Interviewer: The target is a stress-response A/B barrel domain-containing protein from Paenibacillus, with the sequence MSTSKEWIRHMVIFDLKHPQGSSEAAAFLEDGERILTSIPYVRQFAASGQISLKNDYQYVFTMDFKDEEDYRLYNEHSSHASFVKERWESEVSRFLEIDFRVPAGASS

The starting minibinder is SDEEKEKLKEFKEFLKIALKRFKRNLKTVFEFHKEKKKKDEGDIKEFLEHLAYAIADFIERLILILRRVFLN

Structure prediction before any mutation:
Amino acid sequence: MSTSKEWIRHMVIFDLKHPQGSSEAAAFLEDGERILTSIPYVRQFAASGQISLKNDYQYVFTMDFKDEEDYRLYNEHSSHASFVKERWESEVSRFLEIDFRVPAGASS
Amino acid sequence: SDEEKEKLKEFKEFLKIALKRFKRNLKTVFEFHKEKKKKDEGDIKEFLEHLAYAIADFIERLILILRRVFLN
Repeated sequence: MSTSKEWIRHMVIFDLKHPQGSSEAAAFLEDGERILTSIPYVRQFAASGQISLKNDYQYVFTMDFKDEEDYRLYNEHSSHASFVKERWESEVSRFLEIDFRVPAGASS
Repeated sequence: SDEEKEKLKEFKEFLKIALKRFKRNLKTVFEFHKEKKKKDEGDIKEFLEHLAYAIADFIERLILILRRVFLN
């Protein structure tokens, strides 16, 4: 049983092997949102362009989990595994995962 | 002045990162279309559109750097 009153915010910043502005890049982002938000544990999903002047990554996915158990179940979910194997591994050229804790009311 | 030297240093640091991003974006465009050309699927119009997008992205970043460093 989780005793944490904090949520987990999972961020992945990444580049694609598809040119920015291409239909292939758009399809990856749209498919990622559709597939990953179908997983029941995912909250507050967003796919965005990265705009900080302090790094050179192209995109970001963000999502929230209520606790570590939900995050683990997300990672073990068959839709997640299939997306990683079928899309992420072949279409992402580099990425960095950034996970941190947020207060339960920090979403929105 | 010391303020001007600090702003120029900050500008150069942001510019270096923006140039790195631009180089990566260009590499992606050229590699993507090189692979399409190998498959006899090359499309010069699509190549120019992706190239123009990469250039526009770089210009937008330059504008943001100038605003952040000198107008803020």

Designer: Every structure and binding outcome here is predicted by a model, not measured.

Interviewer: How does the binder fare with F14V, N25Y and R61H?

Designer: Predicted binding is much weaker. On its first helix, Val14 no longer reaches target Lys54, and Tyr25 loses asparagine's hydrogen bonds to target Gln20 and Gln58. On the second, His61 gives up arginine's bonds to the target backbone at Gln50 and Ser52. Any of these losses could contribute.

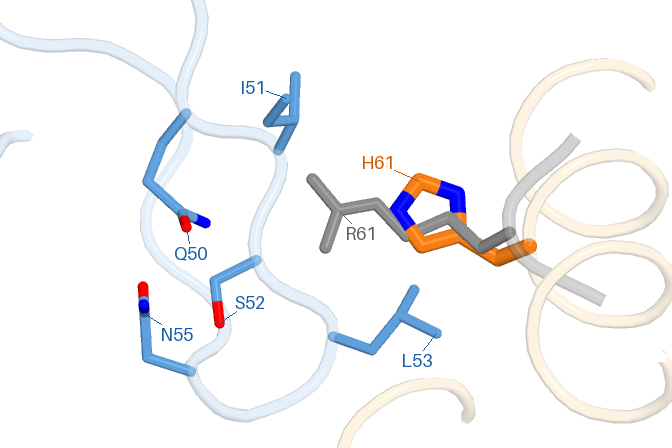
R61H, with the old side chain gray, the new one orange, and target residues including Gln50, Ser52 and Leu53 blue. The close-ups each come from a single predicted structure, whose polar contacts are dashed; a bond that most other predictions lack is treated as absent in the text.

Interviewer: What about F14A with V29A?

Designer: That pair is expected to hurt badly. Phe14 lies against target Leu53 and Lys54, and Val29 against target Pro19. The alanines only graze Leu53 and Pro19, probably leaving less nonpolar surface buried along the first helix.

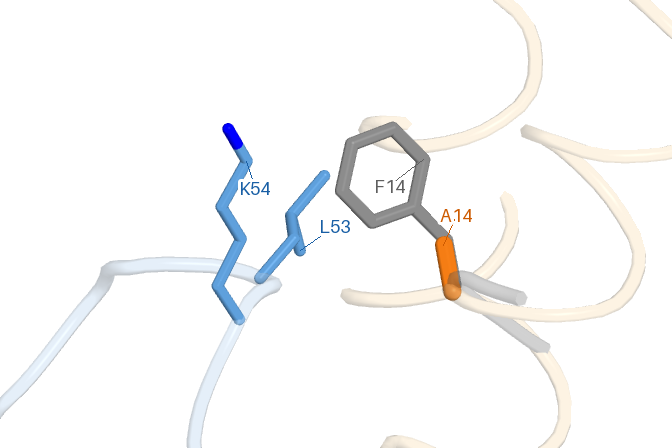
F14A beside target Leu53 and Lys54.

Interviewer: And K20R, T28S and R61M?

Designer: This mutant comes out far behind in the prediction. Arg20 gains a salt bridge to target Asp56, and Ser28 bonds to the backbone of target Lys17. However, threonine's broader contact with that loop disappears, methionine cannot make Arg61's backbone hydrogen bonds, and binder Lys36 loses its salt bridge to target Glu24.

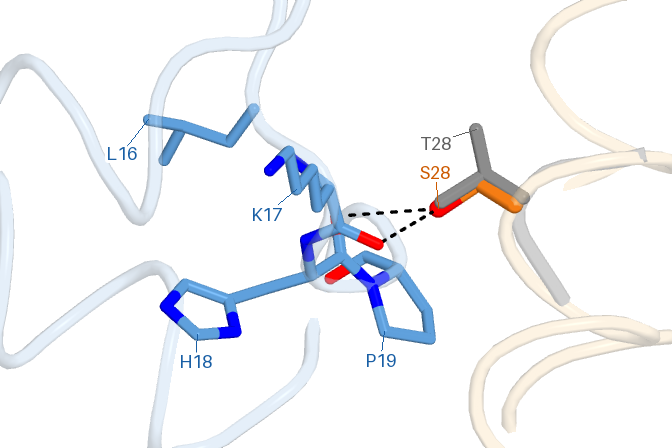
T28S against the target stretch from Leu16 to Pro19.

Interviewer: What do R21H and L64Y do?

Designer: They are expected to make a much weaker binder. His21 still meets target Asp56 but lacks arginine's hydrogen bonds to target Gln20 and the Tyr57 backbone. Tyr64 rests on target Leu53 as leucine does, so position 21 is the likelier cause, though it isn't isolated.

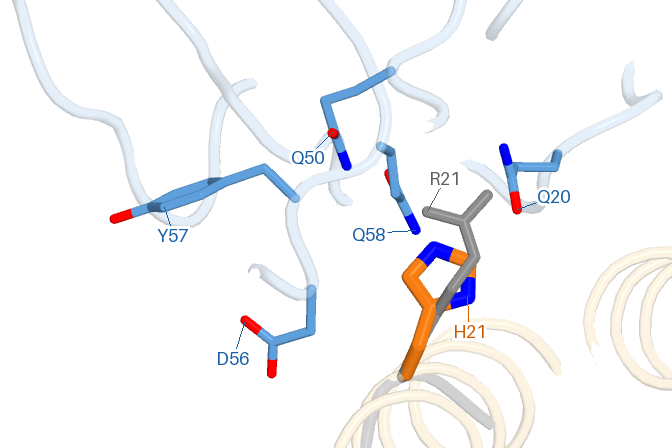
R21H near target Gln20, Asp56 and Tyr57.

Interviewer: How about I17Y and T28F?

Designer: Predicted binding is weaker. Tyr17 keeps contact with target Lys54 and Asn55 but loses Asp56. Phe28 leaves target His18 and Pro19 for Asp15, Leu16 and Ser93. Although binder Arg24 gains a salt bridge to target Asp15, the large rings may fit these loops less well.

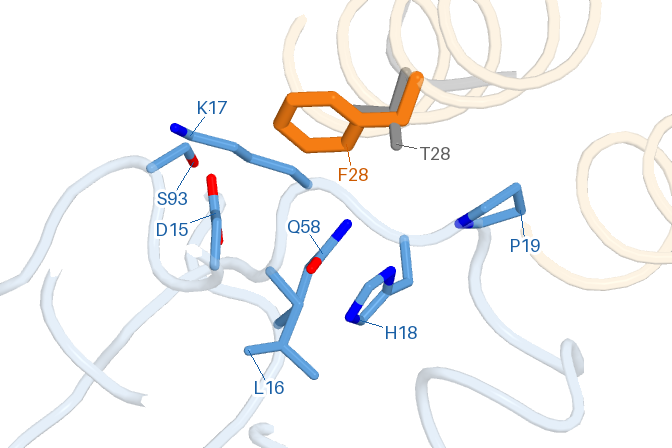
T28F with target Asp15 through Pro19 and Ser93.

Interviewer: What happens with F14A, R21V and R61N?

Designer: They are expected to hurt greatly. Ala14 hardly reaches target Leu53, Val21 cannot hydrogen-bond to target Gln20 or Tyr57, and Asn61 has no lasting partner. Shortening these side chains apparently costs more than a new salt bridge from binder Arg24 to target Asp15 returns.

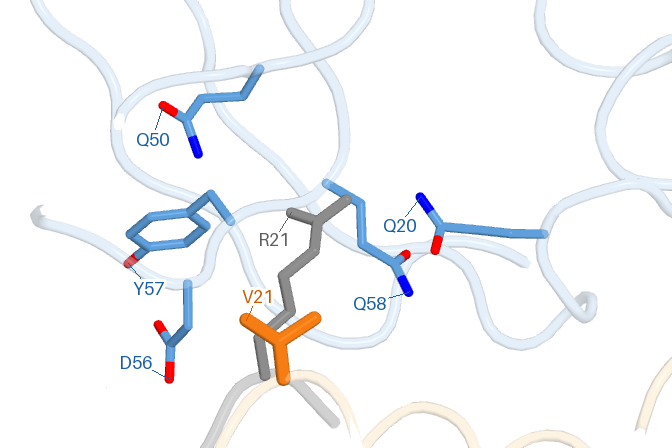
R21V near target Gln20, Asp56 and Tyr57.

Interviewer: And I17M, K20G and R24Y?

Designer: The mutant comes out behind in the prediction. Tyr24 hydrogen-bonds to target Ser93 and the Leu16 backbone, but all three substitutions loosen the hold on target Asp56, including Arg24's salt bridge. The bridge from binder Lys36 to target Glu24 also goes, and glycine may destabilize the helix.

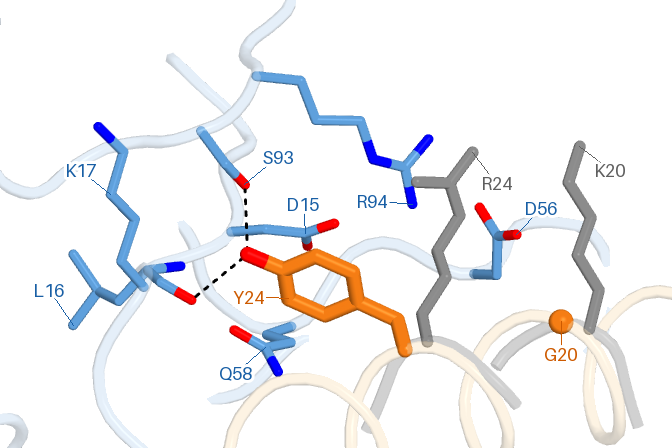
R24Y and K20G with target Leu16, Asp56 and Ser93.

Interviewer: Where do R24K, H50F and L64I land?

Designer: Behind, in the prediction, and the contacts don't explain why. Lys24 forms salt bridges with both Asp15 and Asp56 of the target. On the second helix, Phe50 retains target Pro19 and Ser22, and Ile64 retains target Leu53.

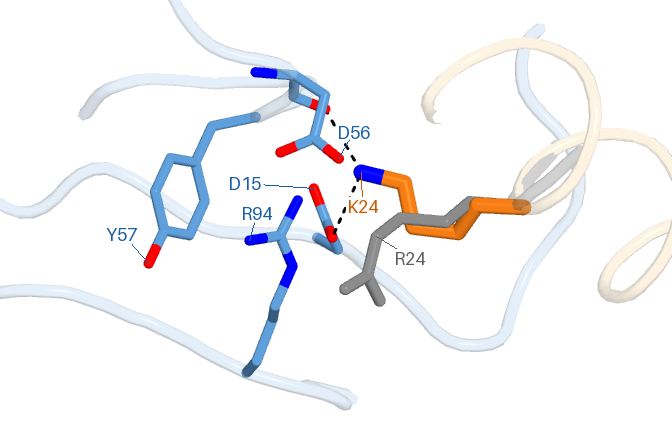
R24K among target Asp15, Asp56 and Arg94.

Interviewer: What about K20R with E35R?

Designer: That is expected to help, and the mutant becomes the working design. Glu35, on the first helix, has no stable target partner, whereas arginine's long side chain donates a hydrogen bond to the backbone of target Lys17. Arg20 lies against target Asp56 as lysine does. The new bond is a plausible reason, but the substitutions come together.

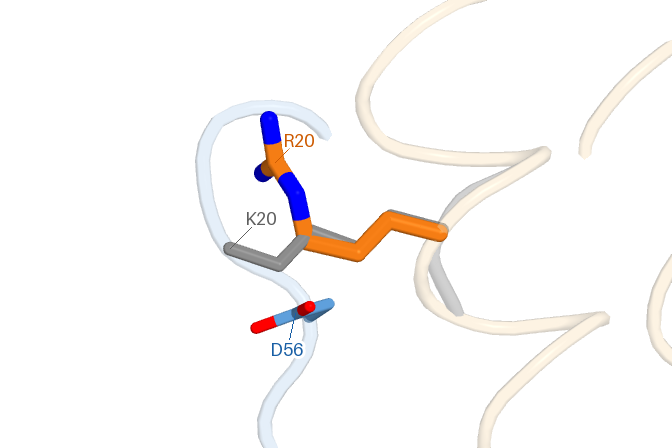
K20R beside target Asp56.

Interviewer: On that design, what do F14L, Y53I and L66I do?

Designer: Predicted binding is stronger, so all three join the working design. Leu14 keeps both target Leu53 and Lys54, unlike valine or alanine. On the second helix, Ile53 touches target Gln20 but no longer Gly21, and position 66 stays off the interface. Binder Arg61 gains a backbone bond to target Asn55, while binder Arg21 loses its bond to Gln20. Binder Glu46 also no longer sits near the like-charged target Glu24. No single substitution can take the credit.

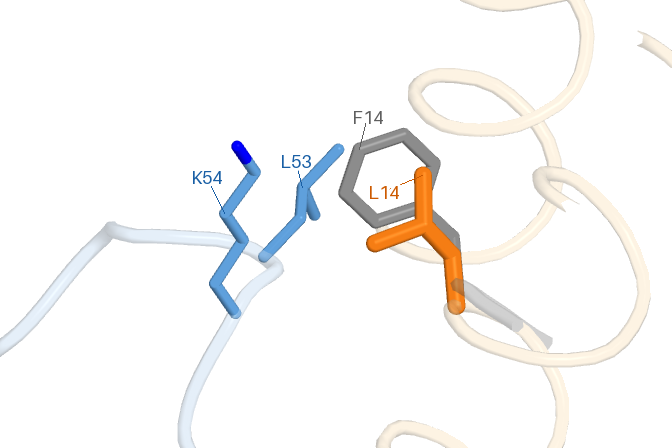
F14L beside target Leu53 and Lys54.

Interviewer: How do D40K, H50L and R68Y compare?

Designer: Predicted binding is about the same, so they aren't kept. Lys40 sits in a binder loop without a target partner, and Leu50 adds contact with target Gly21. Tyr68 meets target Leu53 and replaces a like-charge encounter with target Lys54 by a hydrogen bond. Binder Glu46 approaches target Glu24 again, possibly offsetting those gains.

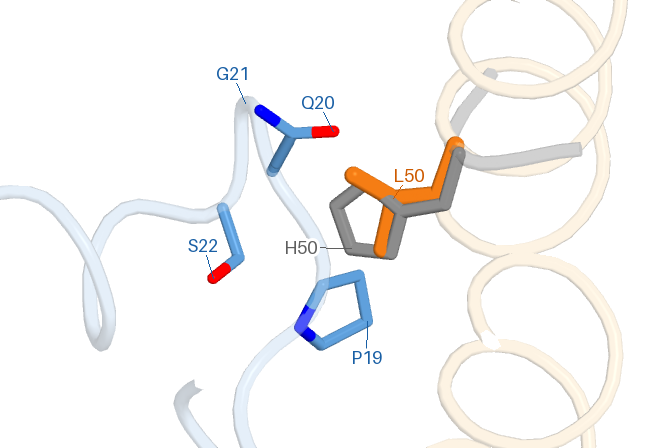
H50L along the target loop from Pro19 to Ser22.

Interviewer: And R21N, T28P and D57L?

Designer: This is expected to be a far weaker binder. Asn21 bonds to the target backbone at Asp56 instead of Tyr57. Pro28 loses target Lys17 and may kink the first helix, which would fit binder Arg35 and Lys36 losing their polar contacts farther along it. Leu57 settles against target Gln20, but binder Ile53 leaves it.

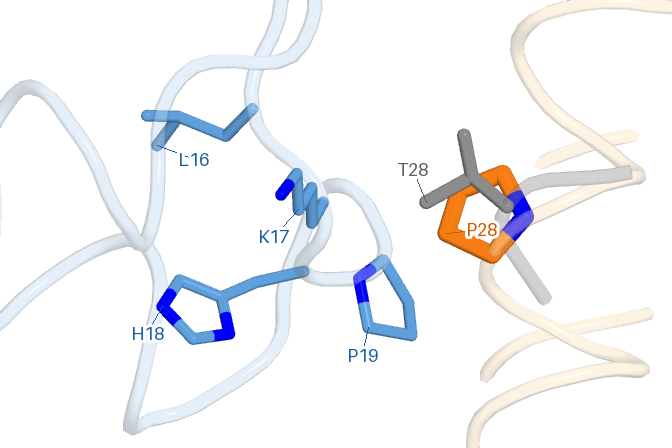
T28P against target Leu16 through Pro19.

Interviewer: What comes of R20A, R24E and R68Y?

Designer: They are expected to hurt. In the working design, Arg20 and Arg24 both form salt bridges with target Asp56. Alanine and glutamate remove both, and glutamate may be repelled by the aspartate. Tyr68 makes the same contacts as in the mutant that comes out level, which points toward the lost bridges.

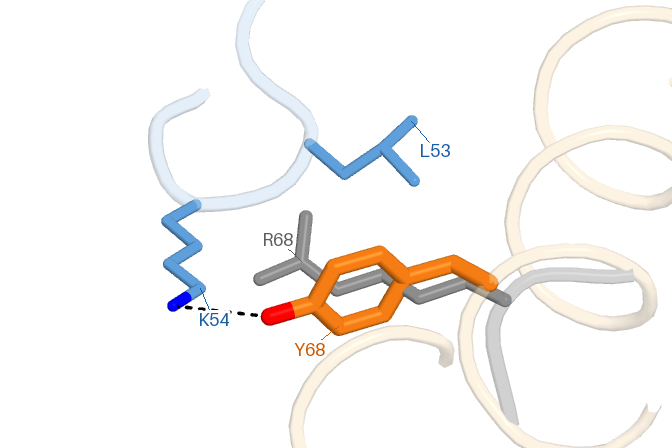
R68Y beside target Leu53 and Lys54.

Interviewer: How about H50L, L64A and R68Y?

Designer: The prediction is roughly level, and the working design stays. Leu50 again adds target Gly21, while Ala64 and Tyr68 both touch target Leu53. Binder Arg20 and Arg61 lose some packing. Position 64 seems to tolerate a small side chain, at least with tyrosine nearby.

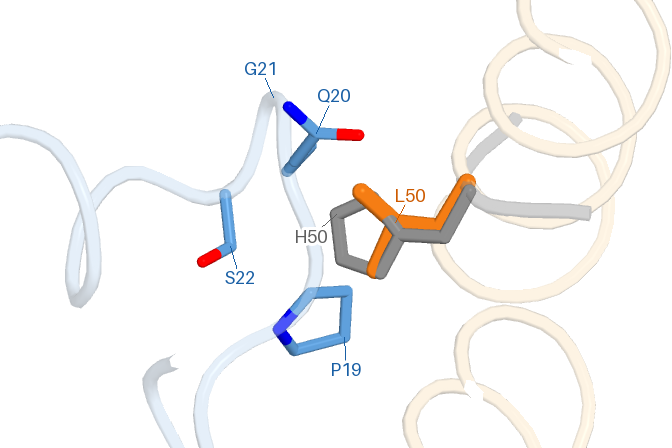
H50L with target Pro19, Gly21 and Ser22.

Interviewer: What do F32W and R68V give?

Designer: Weaker predicted binding. Trp32 keeps phenylalanine's contacts with target Pro19 and Glu24 and adds a hydrogen bond to the latter. Val68 removes the positive charge near target Lys54 and only brushes Leu53. These contacts offer no clear reason for the decline.

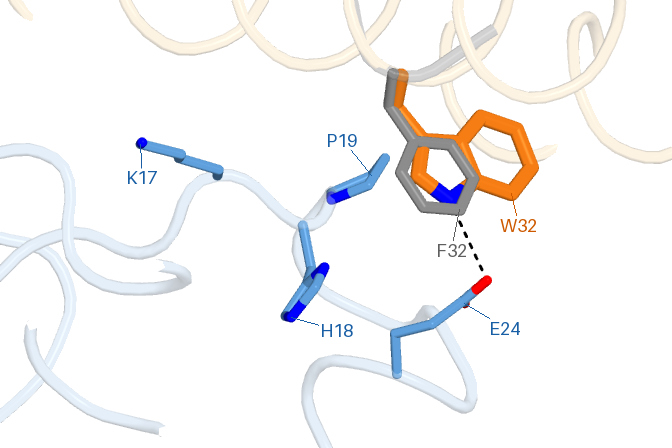
F32W near target Pro19 and Glu24.

Interviewer: And K45G, H50L and L71F?

Designer: They are expected to make little difference and aren't carried forward. Neither position 45 in the second helix nor 71 in the tail engages the target. Leu50 adds target Gly21, but binder Ile53 loses target Gln20, and binder Glu46 again nears target Glu24.

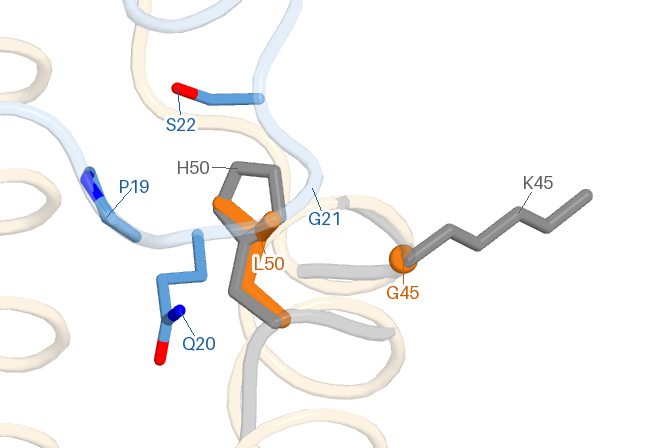
H50L and K45G with target Pro19 through Ser22.

Interviewer: Which design is best overall?

Designer: The one carrying F14L, K20R, E35R, Y53I and L66I. It is expected to be a stronger binder than the start, and its interface is modelled with confidence. Its sequence is SDEEKEKLKEFKELLKIALRRFKRNLKTVFEFHKRKKKKDEGDIKEFLEHLAIAIADFIERLILIIRRVFLN

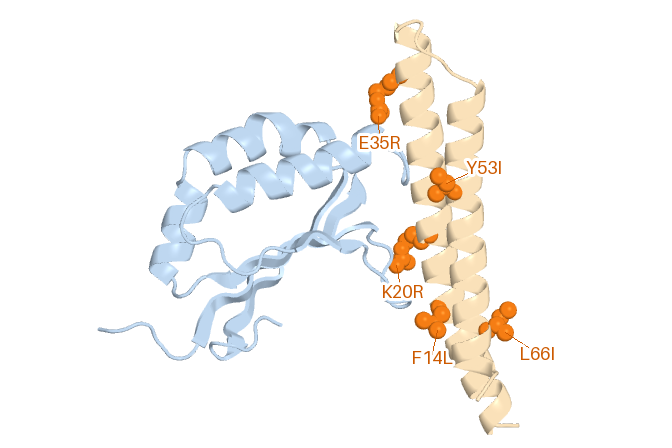
The final complex, with the target pale blue, the binder pale orange and the substituted side chains as orange spheres.

Interviewer: What does this target want from a binder?

Designer: The predictions favor long arginines reaching into its loops: binder positions 20 and 24 pair with target Asp56, while 21, 35 and 61 hydrogen-bond to the target backbone. Binder Asn25 bonds to target Gln20 and Gln58, and binder Lys36 pairs with target Glu24.

They also favor covering two nonpolar spots. Binder Leu14, Ile17, Leu64 and Ile65 lie around target Leu53 and Lys54, and binder Thr28, Val29 and Phe32 cover target Pro19. Binder positions 50 and 68 seem more tolerant, though extra contacts there bring no clear predicted gain.

Since the substitutions come in groups, the warnings are inferences: avoid shrinking binder position 14 to valine or alanine, replacing Arg21 or Arg61, stripping positive charge from 20 and 24, or putting proline or a bulky ring at 28.